Mutating an antibody Fv against the phosphocarrier protein HPr

A phenylalanine ring on a helix gives this site its character. Around it lie a second phenylalanine, two arginines and several small alanines, and farther along are loops and aspartates. A binder here must therefore cover greasy surface while also satisfying charge. The target is phosphocarrier protein HPr from Coriobacteriaceae, possibly one domain of it, and HPr proteins pass phosphate along in bacterial sugar uptake.

Target sequence: MKSFAHTITDPVGLHARPAADLARFAASCASDVHVRKRGADKEVDAKSMLAIMSLGVRTHDAVEFSIEGETEADDAPALRAFCERTF

The binder is an antibody Fv, with heavy chain HC and light chain LC. Residues are numbered sequentially along each chain shown.

Starting binder, the first parent sequence: VH: QVQLQQSGPGLVKPSQTLSLTCGISGDSITNTDFEWNWLRQSPSRGLEWLGRTYFDSGWSNDYAVSMKSRITINPDTSRNQFSLQLNSVTPEDTAVYYCARMPAPRRRKLTDPSSVWGRGTLVTVSS VL: QSVLTQPPSASGTPGQRVTISCSGSSSYFELFPVNWYQQVPGKPPKLLIYYNKFRASGVSDRFSGSKSGTSASLAISGLQSEDEADYYCEAYDFIINEIVFGGGTKLTVL

Computed backbone of the complex, before any changes:
């Protein structure tokens, strides 16, 4: 399992459009990808837009990803790079 | 063993609707691990993805932006098949049309994706 | 117009190693997993390599895939006459939510 945190800089947080973009990228990964808001217990499937939105992530909140699977060593850096470019 | 069997006319007149059907054996069209795609291939444009249908808590369709105004893909669970309708065809729509089962992006396993293609149907659009 | 760029042709002699490149104009291309297909004339495409580097079931270990930053590559070692075919790269572009293909590379075995 690989994990990392990312602080959201998108002005609307992880709402509709950013949540859909994250879900679509995560779905392209072969690994299982989960996300939670830092400091919260709720962890959701990052491949589900509705699940991501249920976290209530706002601008400047940190989120924590967990990536597990045969390709986790490739998928985790890719997801981090995507987040850094996009959110 | 999963197989895809295409059927439909090979000659269509301009302005009419191109209609093809893809039958599925060895798998269910409701298998959430896969998506059901239509593609085409011509000398001038090469391989083009046209769109897909898939089941994930209900039926969804995605279409290539270039095709959205003319294309419909319909699943038929009772016959275990899916269809392509392409409206208002022109000679530029002449191509070999393929149906294909491809892994869904939400696929969790990295096993052989088992992309399965039909044999192709040459469709000529001509008067 | 293919979204992905491949050389239109490649050639080699039996026993040689040949490589075929694939690149995309999208600034996100380095994040797209790339698949490779072989197409013999008159037949549908056959999957060779998926997720950049894994061989599909039944594919000879003479075929290998790799991806480095902005470029993906298919390599064929020990070239044989039956390798003469068209080769396509393919990716899922999650930005536009479409499957995109390269223009294809015609491999000739001399």
């Amino acid at each position: 399992m690989k994990s990392f945190a990312h602080t959201i800089t998108d002005p609307v947080g992880l709402h509709a459009r950013p949540a859909a973009d994250l879900a679509r990228f995560a779905a392209s990964c072969a690994s299982d990808v989960h996300v939670r808001k830092r400091g919260a217990d709720k962890e959701v499937d990052a491949k589900s837009m509705l699940a991501i939105m249920s976290l209530g992530v706002r601008t400047h909140d940190a989120v924590e990803f967990s990536i597990e699977g045969e390709t986790e060593a490739d998928d985790a850096p890719a997801l981090r790079a995507f987040c850094e470019r996009t959110f | 063993q999963v197989q895809l069997q295409q059927s439909g006319p090979g000659l269509v007149k301009p302005s009419q609707t191109l209609s093809l059907t893809c039958g599925i054996s060895g798998d269910s069209i409701t298998n959430t691990d896969f998506e059901w795609n239509w593609l085409r291939q011509s000398p001038s444009r090469g391989l083009e993805w046209l769109g897909r249908t898939y089941f994930d808590s209900g039926w969804s369709n995605d279409y290539a932006v270039s095709m959205k105004s003319r294309i419909t893909i319909n699943p038929d669970t009772s016959r275990n098949q899916f269809s392509l309708q392409l409206n208002s065809v022109t000679p530029e729509d002449t191509a070999v049309y393929y149906c294909a089962r491809m892994p869904a992006p939400r696929r969790r396993k990295l096993t052989d994706p088992s992309s399965v293609w039909g044999r192709g149907t040459l469709v000529t659009v001509s008067s | 117009q293919s979204v992905l760029t491949q050389p239109p042709s490649a050639s080699g002699t039996p026993g040689q190693r040949v490589t075929i490149s694939c690149s995309g104009s999208s600034s996100y291309f380095e994040l797209f997993p790339v698949n490779w297909y072989q197409q013999v004339p008159g037949k549908p495409p056959k999957l060779l390599i998926y997720y950049n580097k894994f061989r599909a079931s039944g594919v000879s270990d003479r075929f290998s895939g790799s991806k480095s930053g902005t470029s993906a590559s298919l390599a064929i070692s020990g070239l044989q006459s039956e390798d003469e075919a068209d080769y396509y790269c393919e990716a899922y572009d999650f930005i536009i939510n479409e499957i995109v293909f390269g223009g294809g590379t015609k491999l000739t075995v001399l």

The structures and the changes in binding described here are a computer model's predictions, not observations.

In the starting model, the ring described above is target F82. LC L31 and Y28 in CDR-L1 and LC F94 in CDR-L3 cover it, and L31 and F94 also reach target F25. LC E30 forms a salt bridge with target R85, and LC K53 forms one with target D74. On the loop side, LC Y51 in CDR-L2 and HC L110 in CDR-H3 share target A30 and T71, while HC R108 pairs with target D32.

The first mutant combines HC R108→L with LC Y51→E. In the parent sequence, R108 packs against target D32 and forms a salt bridge with it. Y51 lies on target A30 and T71, and its side chain hydrogen-bonds to the A30 backbone and to D75. The double mutant is predicted to be severely damaging, and the parent sequence stands. The model settles on no reliable placement, so new contacts cannot be read. Both mutations discard polar partners, and E51 would bring negative charge near D75, but the pair does not show which change matters.

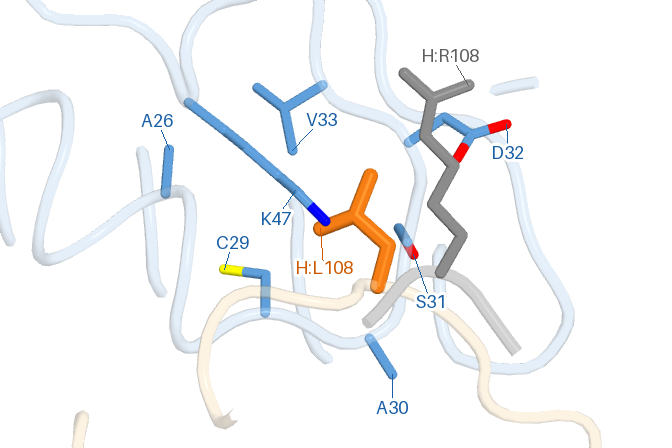
Close-up of HC R108→L, with the variant laid onto the earlier design's pose and the old side chain gray, the new one orange and target residues including A30, D32 and K47 blue. Throughout, dashed lines are the polar contacts of just the one model drawn; only those that persist from model to model count as bonds in the text.

The next mutant carries HC R108→P alone, replacing the arginine that pairs with target D32. It is predicted to be tolerated, with binding about the same, and the parent sequence is kept. P108 now rests on target S28. The salt bridge disappears, as do the contacts of HC P105 with A27 and of LC Y28 with R85 and T86. The contacts alone do not explain why losing so much costs so little.

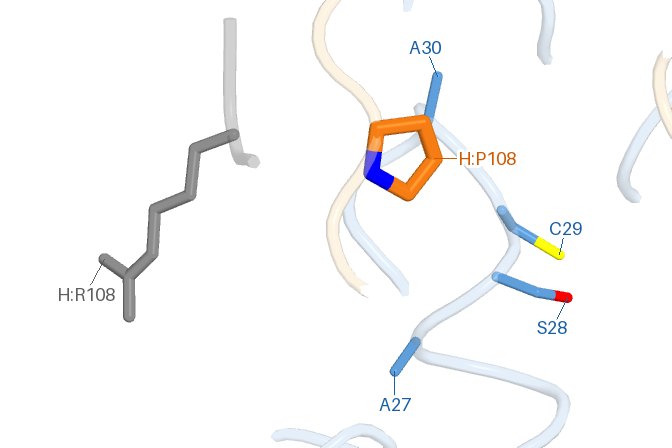
Close-up of HC R108→P, with the old binder laid onto the new pose and target A27, S28, C29 and A30 drawn.

HC R106→D and LC Y51→S come together in the following mutant. R106, in CDR-H3, only grazes target A27 and K47, whereas Y51 makes the packing and hydrogen bonds already described. The pair is computed to be highly unfavorable and is not carried forward. Again no dependable pose emerges. Serine is much smaller than tyrosine and has no ring to cover A30 and T71, which may contribute, though R106→D is not separated from it.

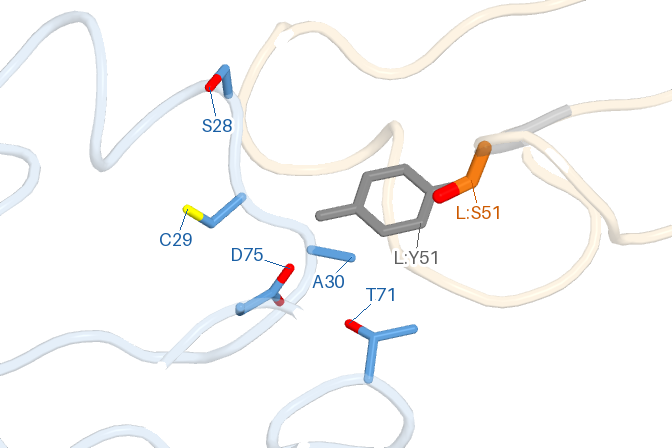
Close-up of LC Y51→S, with the variant laid onto the earlier design's pose and target S28, C29, A30, T71 and D75 drawn.

LC Y51→F is a finer probe, since phenylalanine keeps the ring of Y51 and lacks only the hydroxyl. In the parent sequence, that side chain both packs on the target and hydrogen-bonds to the A30 backbone and D75. This mutant is predicted to bind far more weakly, so the parent sequence remains. The model finds no trustworthy pose for F51. Because the hydroxyl is the only thing removed, its hydrogen bonding probably matters as much as the ring's packing.

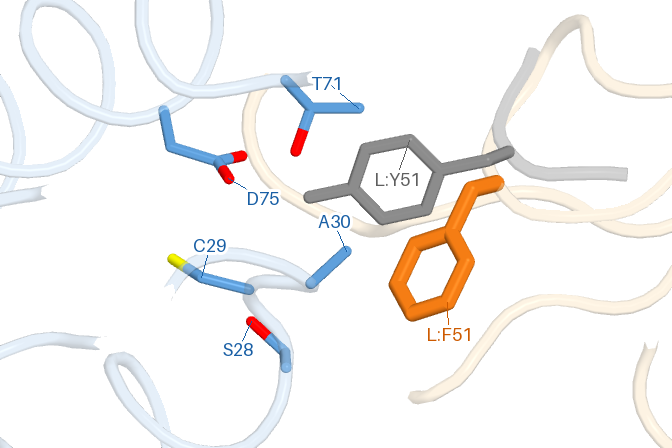
Close-up of LC Y51→F, with target S28, C29, A30, T71 and D75 drawn.

LC Y51→E is now tested by itself, replacing the same ring and hydroxyl beside target A30, T71 and D75. It is expected to hurt binding badly, and the parent sequence is unchanged. E51 has no settled position in the model. The likely reason is that a negative side chain is unwelcome near D75. This mutation alone is enough for a large predicted loss, so the earlier double mutant says little about HC R108→L.

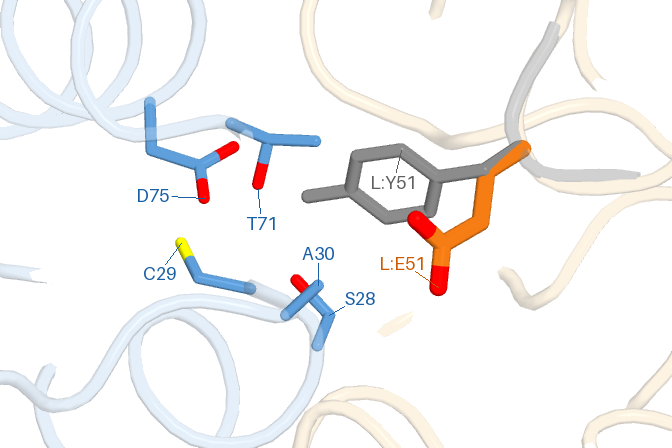
Close-up of LC Y51→E, with the variant laid onto the earlier design's pose and target S28, C29, A30, T71 and D75 drawn.

Attention moves to CDR-L1 with LC F32→M. F32 makes no lasting contact with the target in the parent sequence. The mutation is predicted to be advantageous, and the mutant becomes the new parent sequence. M32 makes no lasting contact either, so the interface does not explain the gain. An indirect effect within the binder is possible, but the contacts do not show one.

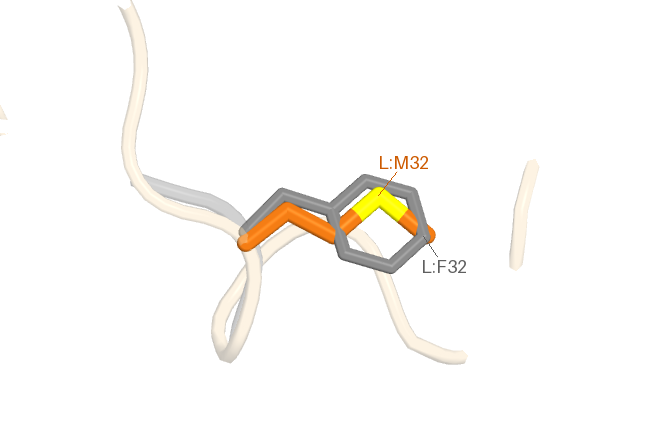
Close-up of LC F32→M, where no target residue is close enough to be drawn.

Two neighbors in CDR-L2 change together next, LC K53→L and LC F54→W. K53 forms the salt bridge with target D74, and F54 packs against target T71. The double mutant is computed to be strongly unfavorable and is set aside. Neither new side chain has a reliable pose. Leucine cannot answer the charge of D74, a plausible part of the loss, but the larger tryptophan arrives with it and the two effects cannot be divided.

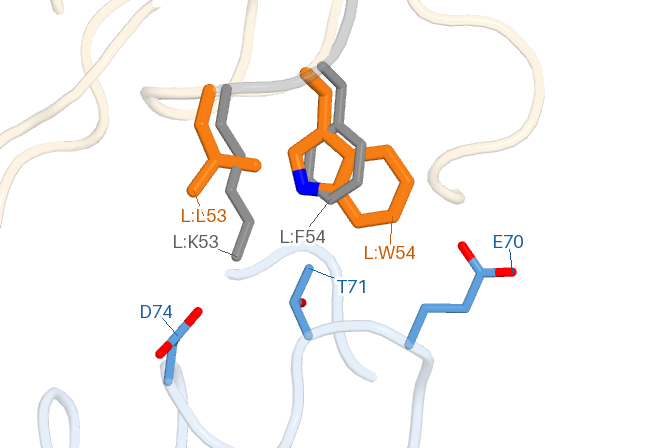
Close-up of LC K53→L and LC F54→W, with target E70, T71 and D74 drawn.

HC R108→P returns, this time in the parent sequence that carries M32. Here R108 is modeled against target A30 rather than paired with D32. The mutant is predicted to bind more weakly, and the parent sequence holds. P108 makes no steady contact with the target, and the salt bridge between LC K53 and target D74 is lost as well. Proline is shorter and uncharged, so it probably cannot replace the arginine's reach. The same mutation was tolerated earlier, which shows that its cost depends on the surrounding sequence.

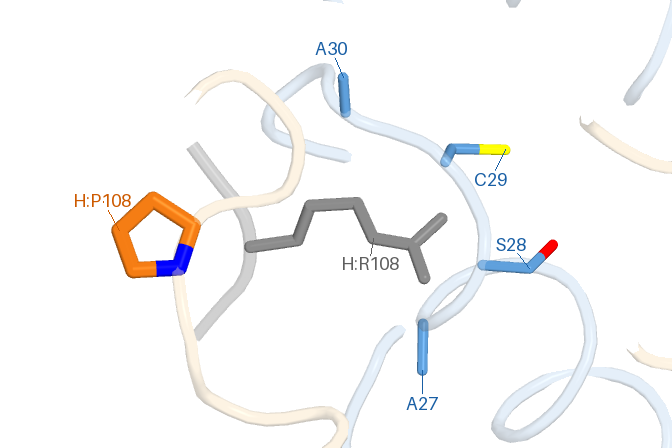
Close-up of HC R108→P, with target A27, S28, C29 and A30 drawn.

The next mutant joins HC P105→L and HC R106→G at adjacent positions in CDR-H3. P105 packs against target A27, while R106 only brushes A27 and K47. Together they are predicted to be advantageous, and the double mutant becomes the parent sequence. L105 now makes only light contact with A27, but G106 forms a backbone-to-backbone hydrogen bond with it. Having no side chain, glycine may let the two backbones approach, although the gain belongs to the pair and cannot be assigned to either mutation.

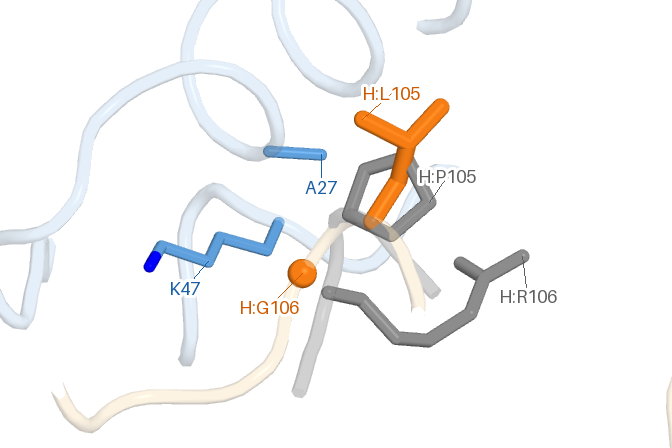
Close-up of HC P105→L and HC R106→G, with target A27 and K47 drawn.

LC L31→V trims a side chain at the phenylalanine patch. L31 packs against target F25, A78, A81 and F82. The mutant is predicted to bind more weakly, and the parent sequence is retained. V31 still touches F25 and A78 but no longer covers A81 or F82. Valine is also greasy but smaller, so lost coverage is the likely cause.

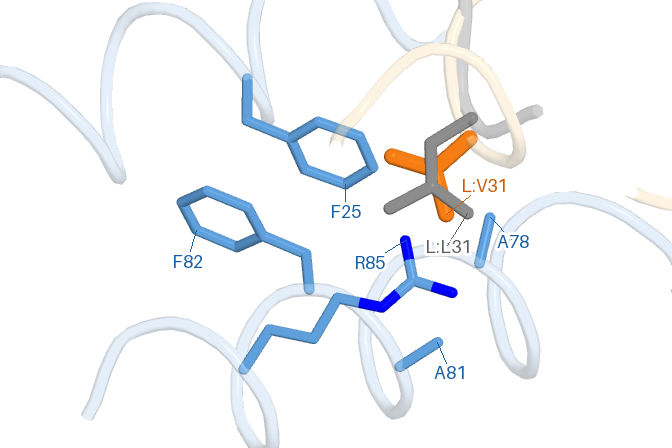
Close-up of LC L31→V, with target F25, A78, A81, F82 and R85 drawn.

HC G106→D tests the glycine that hydrogen-bonds, backbone to backbone, with target A27. It is computed to be unfavorable, and G106 stays in the parent sequence. D106 makes only slight contact with A27 and K47, and the backbone hydrogen bond is gone. Aspartate's charge is opposite to that of K47, but this light contact apparently does not repay the lost bond.

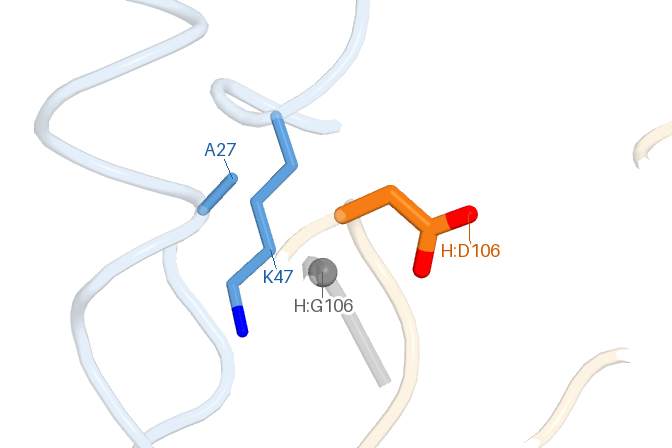
Close-up of HC G106→D, with target A27 and K47 drawn.

In CDR-L3, LC F94→N replaces an aromatic residue that packs against target R24, F25 and F82. The mutant is predicted to be severely damaging, so the parent sequence goes on without it. N94 still lies on R24 and F25, and its backbone hydrogen-bonds to R24. It leaves F82, which LC I95 now touches instead. Asparagine is small and polar, a poor substitute for an aromatic ring between two phenylalanines, and I95 does not appear to make up the difference.

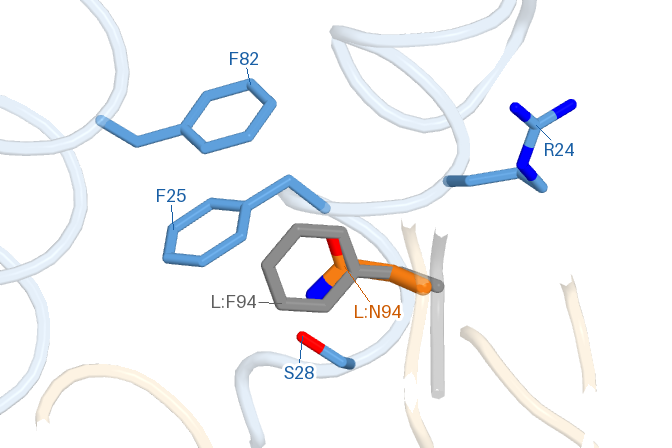
Close-up of LC F94→N, with target R24, F25, S28 and F82 drawn.

HC L110→H is paired with LC Y51→S. L110 packs against target A30, E70 and T71. Y51 now covers C29 as well as A30 and T71, and keeps its hydrogen bonds to the A30 backbone and D75. The pair is expected to hurt binding greatly, and neither mutation is kept. H110 has no steady contact, S51 only skims T71, and LC L31 loses A78. Two side chains that cover the same loop surface have given way to ones that do not, which probably explains the loss, but their shares remain unknown.

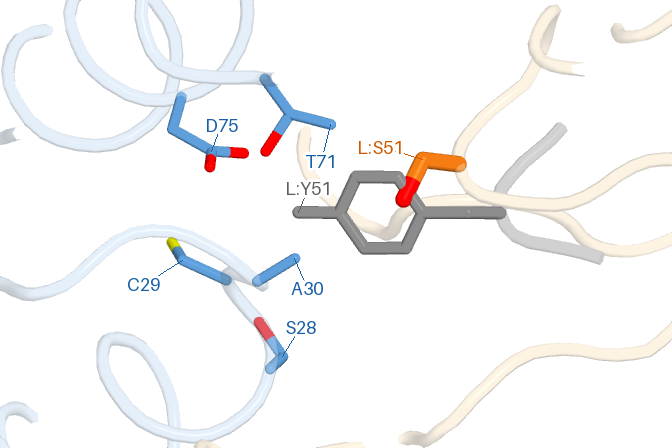
Close-up of LC Y51→S, with target S28, C29, A30, T71 and D75 drawn.

LC Y51→R offers position 51 a positive charge in place of the tyrosine's packing and hydrogen bonds. This mutant is predicted to bind far more weakly, and Y51 is kept. R51 does form a salt bridge with target D75, hydrogen-bonds to the S28 backbone and rests on A30. It loses the contacts with C29 and T71 and the bond to the A30 backbone, and LC E30 no longer packs against R85. A new charge pair evidently does not replace the tyrosine's combination of ring and hydroxyl.

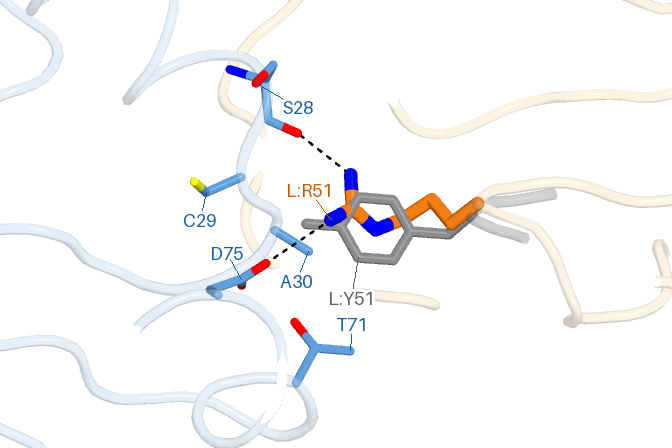
Close-up of LC Y51→R, with target S28, C29, A30, T71 and D75 drawn.

The next mutant sets HC G106→S beside LC L31→G. G106 supplies the backbone hydrogen bond to target A27, and L31 covers F25, A78, A81 and F82. Together they are computed to be highly unfavorable, and the parent sequence persists. S106 has no steady contact, while G31 offers only a backbone hydrogen bond to S28. LC F54 gains E70, but HC L110 loses A30 and LC Y28 loses R85 and T86. Glycine has no side chain to cover the greasy patch, a likely contributor, though the serine's share is not isolated.

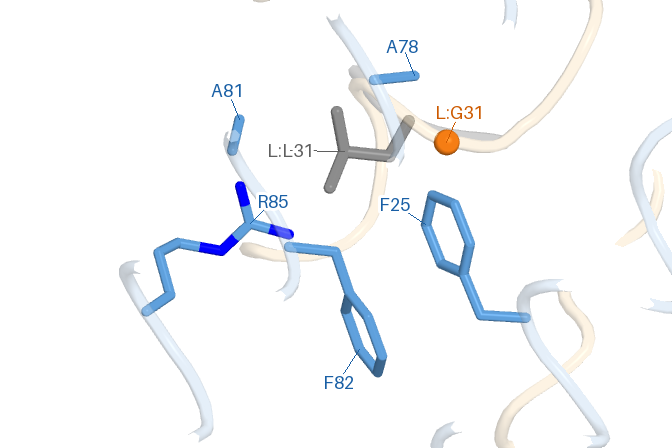
Close-up of LC L31→G, with target F25, A78, A81, F82 and R85 drawn.

LC Y51→K puts another positive side chain where Y51 packs against target C29, A30 and T71 and hydrogen-bonds to the A30 backbone and D75. It is predicted to be severely damaging and is not adopted. The model gives K51 no dependable pose. Lysine could attract D75, but it has no aromatic ring, and charge alone again seems insufficient.

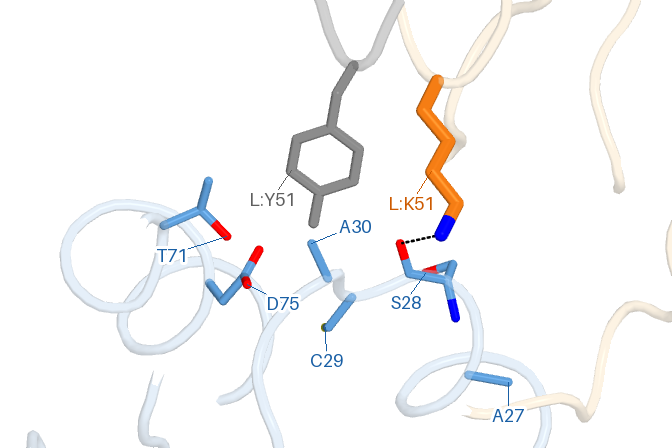
Close-up of LC Y51→K, with target A27, S28, C29, A30, T71 and D75 drawn.

LC L31→A shortens the side chain that covers target F25, A78, A81 and F82. The mutant is predicted to bind more weakly, and L31 remains. A31 keeps F25 and A78 but loses A81 and F82, as valine did. Elsewhere, HC R108 gains A27 and S28 and LC Y51 gains packing on D75, while HC G106, HC L110 and LC E30 each lose a contact. The smaller greasy surface at position 31 is the simplest explanation.

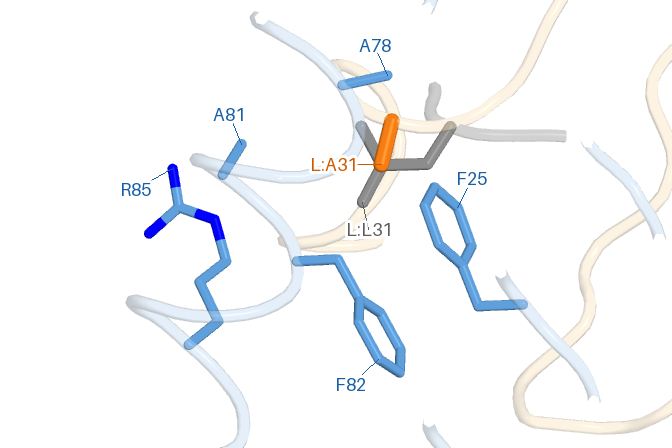
Close-up of LC L31→A, with target F25, A78, A81, F82 and R85 drawn.

LC P33→K alters a CDR-L1 residue that makes only marginal contact with target S28. The mutation is predicted to be advantageous, and this mutant becomes the parent sequence. K33 lightly touches F25, S28, C29 and D75. Elsewhere, the backbones of HC R107 and HC K109 gain hydrogen bonds to K47 and to the A30 backbone, and LC Y51 gains packing on D75. Lysine's positive charge near D75 may help, though its own contacts are slight.

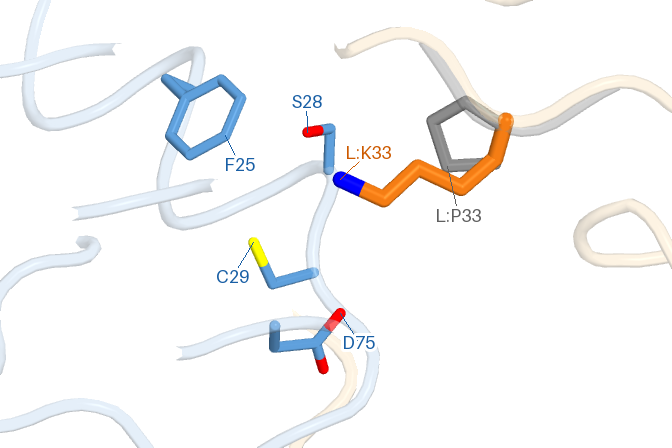
Close-up of LC P33→K, with target F25, S28, C29 and D75 drawn.

This last parent sequence is the best of the series, predicted to bind much more tightly than the starting binder. It carries LC F32→M, HC P105→L, HC R106→G and LC P33→K.

Final binder: VH: QVQLQQSGPGLVKPSQTLSLTCGISGDSITNTDFEWNWLRQSPSRGLEWLGRTYFDSGWSNDYAVSMKSRITINPDTSRNQFSLQLNSVTPEDTAVYYCARMPALGRRKLTDPSSVWGRGTLVTVSS VL: QSVLTQPPSASGTPGQRVTISCSGSSSYFELMKVNWYQQVPGKPPKLLIYYNKFRASGVSDRFSGSKSGTSASLAISGLQSEDEADYYCEAYDFIINEIVFGGGTKLTVL

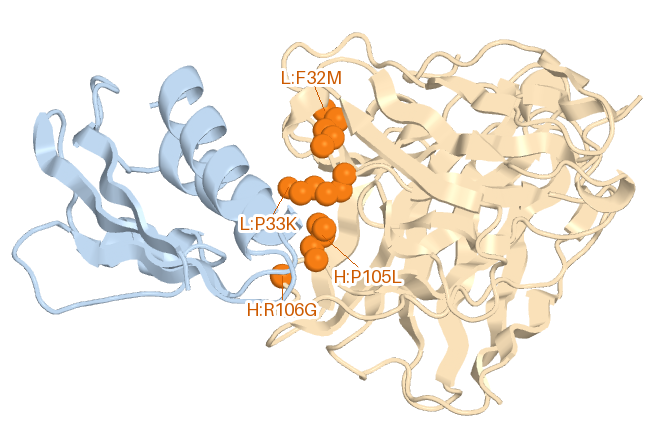
The whole final complex, with the target pale blue, the binder pale orange and the side chains that differ from the start shown as orange spheres.

For this target, the predictions favor a binder that covers the phenylalanine patch fully. At LC 31 they favor leucine: valine and alanine both lose target A81 and F82 and are predicted to be weaker, and glycine fares badly in a pair. At LC 94 they favor an aromatic ring over small, polar asparagine.

LC 51 is the most demanding position tested. The predictions favor tyrosine, whose ring packs on the loop while its hydroxyl hydrogen-bonds. Phenylalanine, glutamate, lysine and arginine are each predicted to be severely damaging there, and serine appears only in damaging pairs. Neither the ring alone nor a charge alone suffices.

In CDR-H3, glycine at HC 106 suits the backbone contact with target A27, and aspartate there is predicted to be weaker. The benefit of its arrival remains shared with L105. At HC 108, arginine can pair with target D32 and, in the final model, D45 too. Proline there ranges from tolerated to damaging, so it is best avoided, while leucine remains unjudged. A greasy residue at HC 110 fits target A30 and T71, though histidine was tried only alongside a Y51 mutation.

Around the rim, the models favor opposite charges: LC E30 facing target R85, and LC K53 facing D74. E30 was never mutated, and K53 only together with F54, so these rest mainly on modeled contacts. Lysine at LC 33 is predicted to help near D75, and methionine at LC 32 is favored for reasons the contacts do not reveal. Above all, the predictions warn against shrinking the greasy side chains over F25 and F82, and against trading Y51 for charge.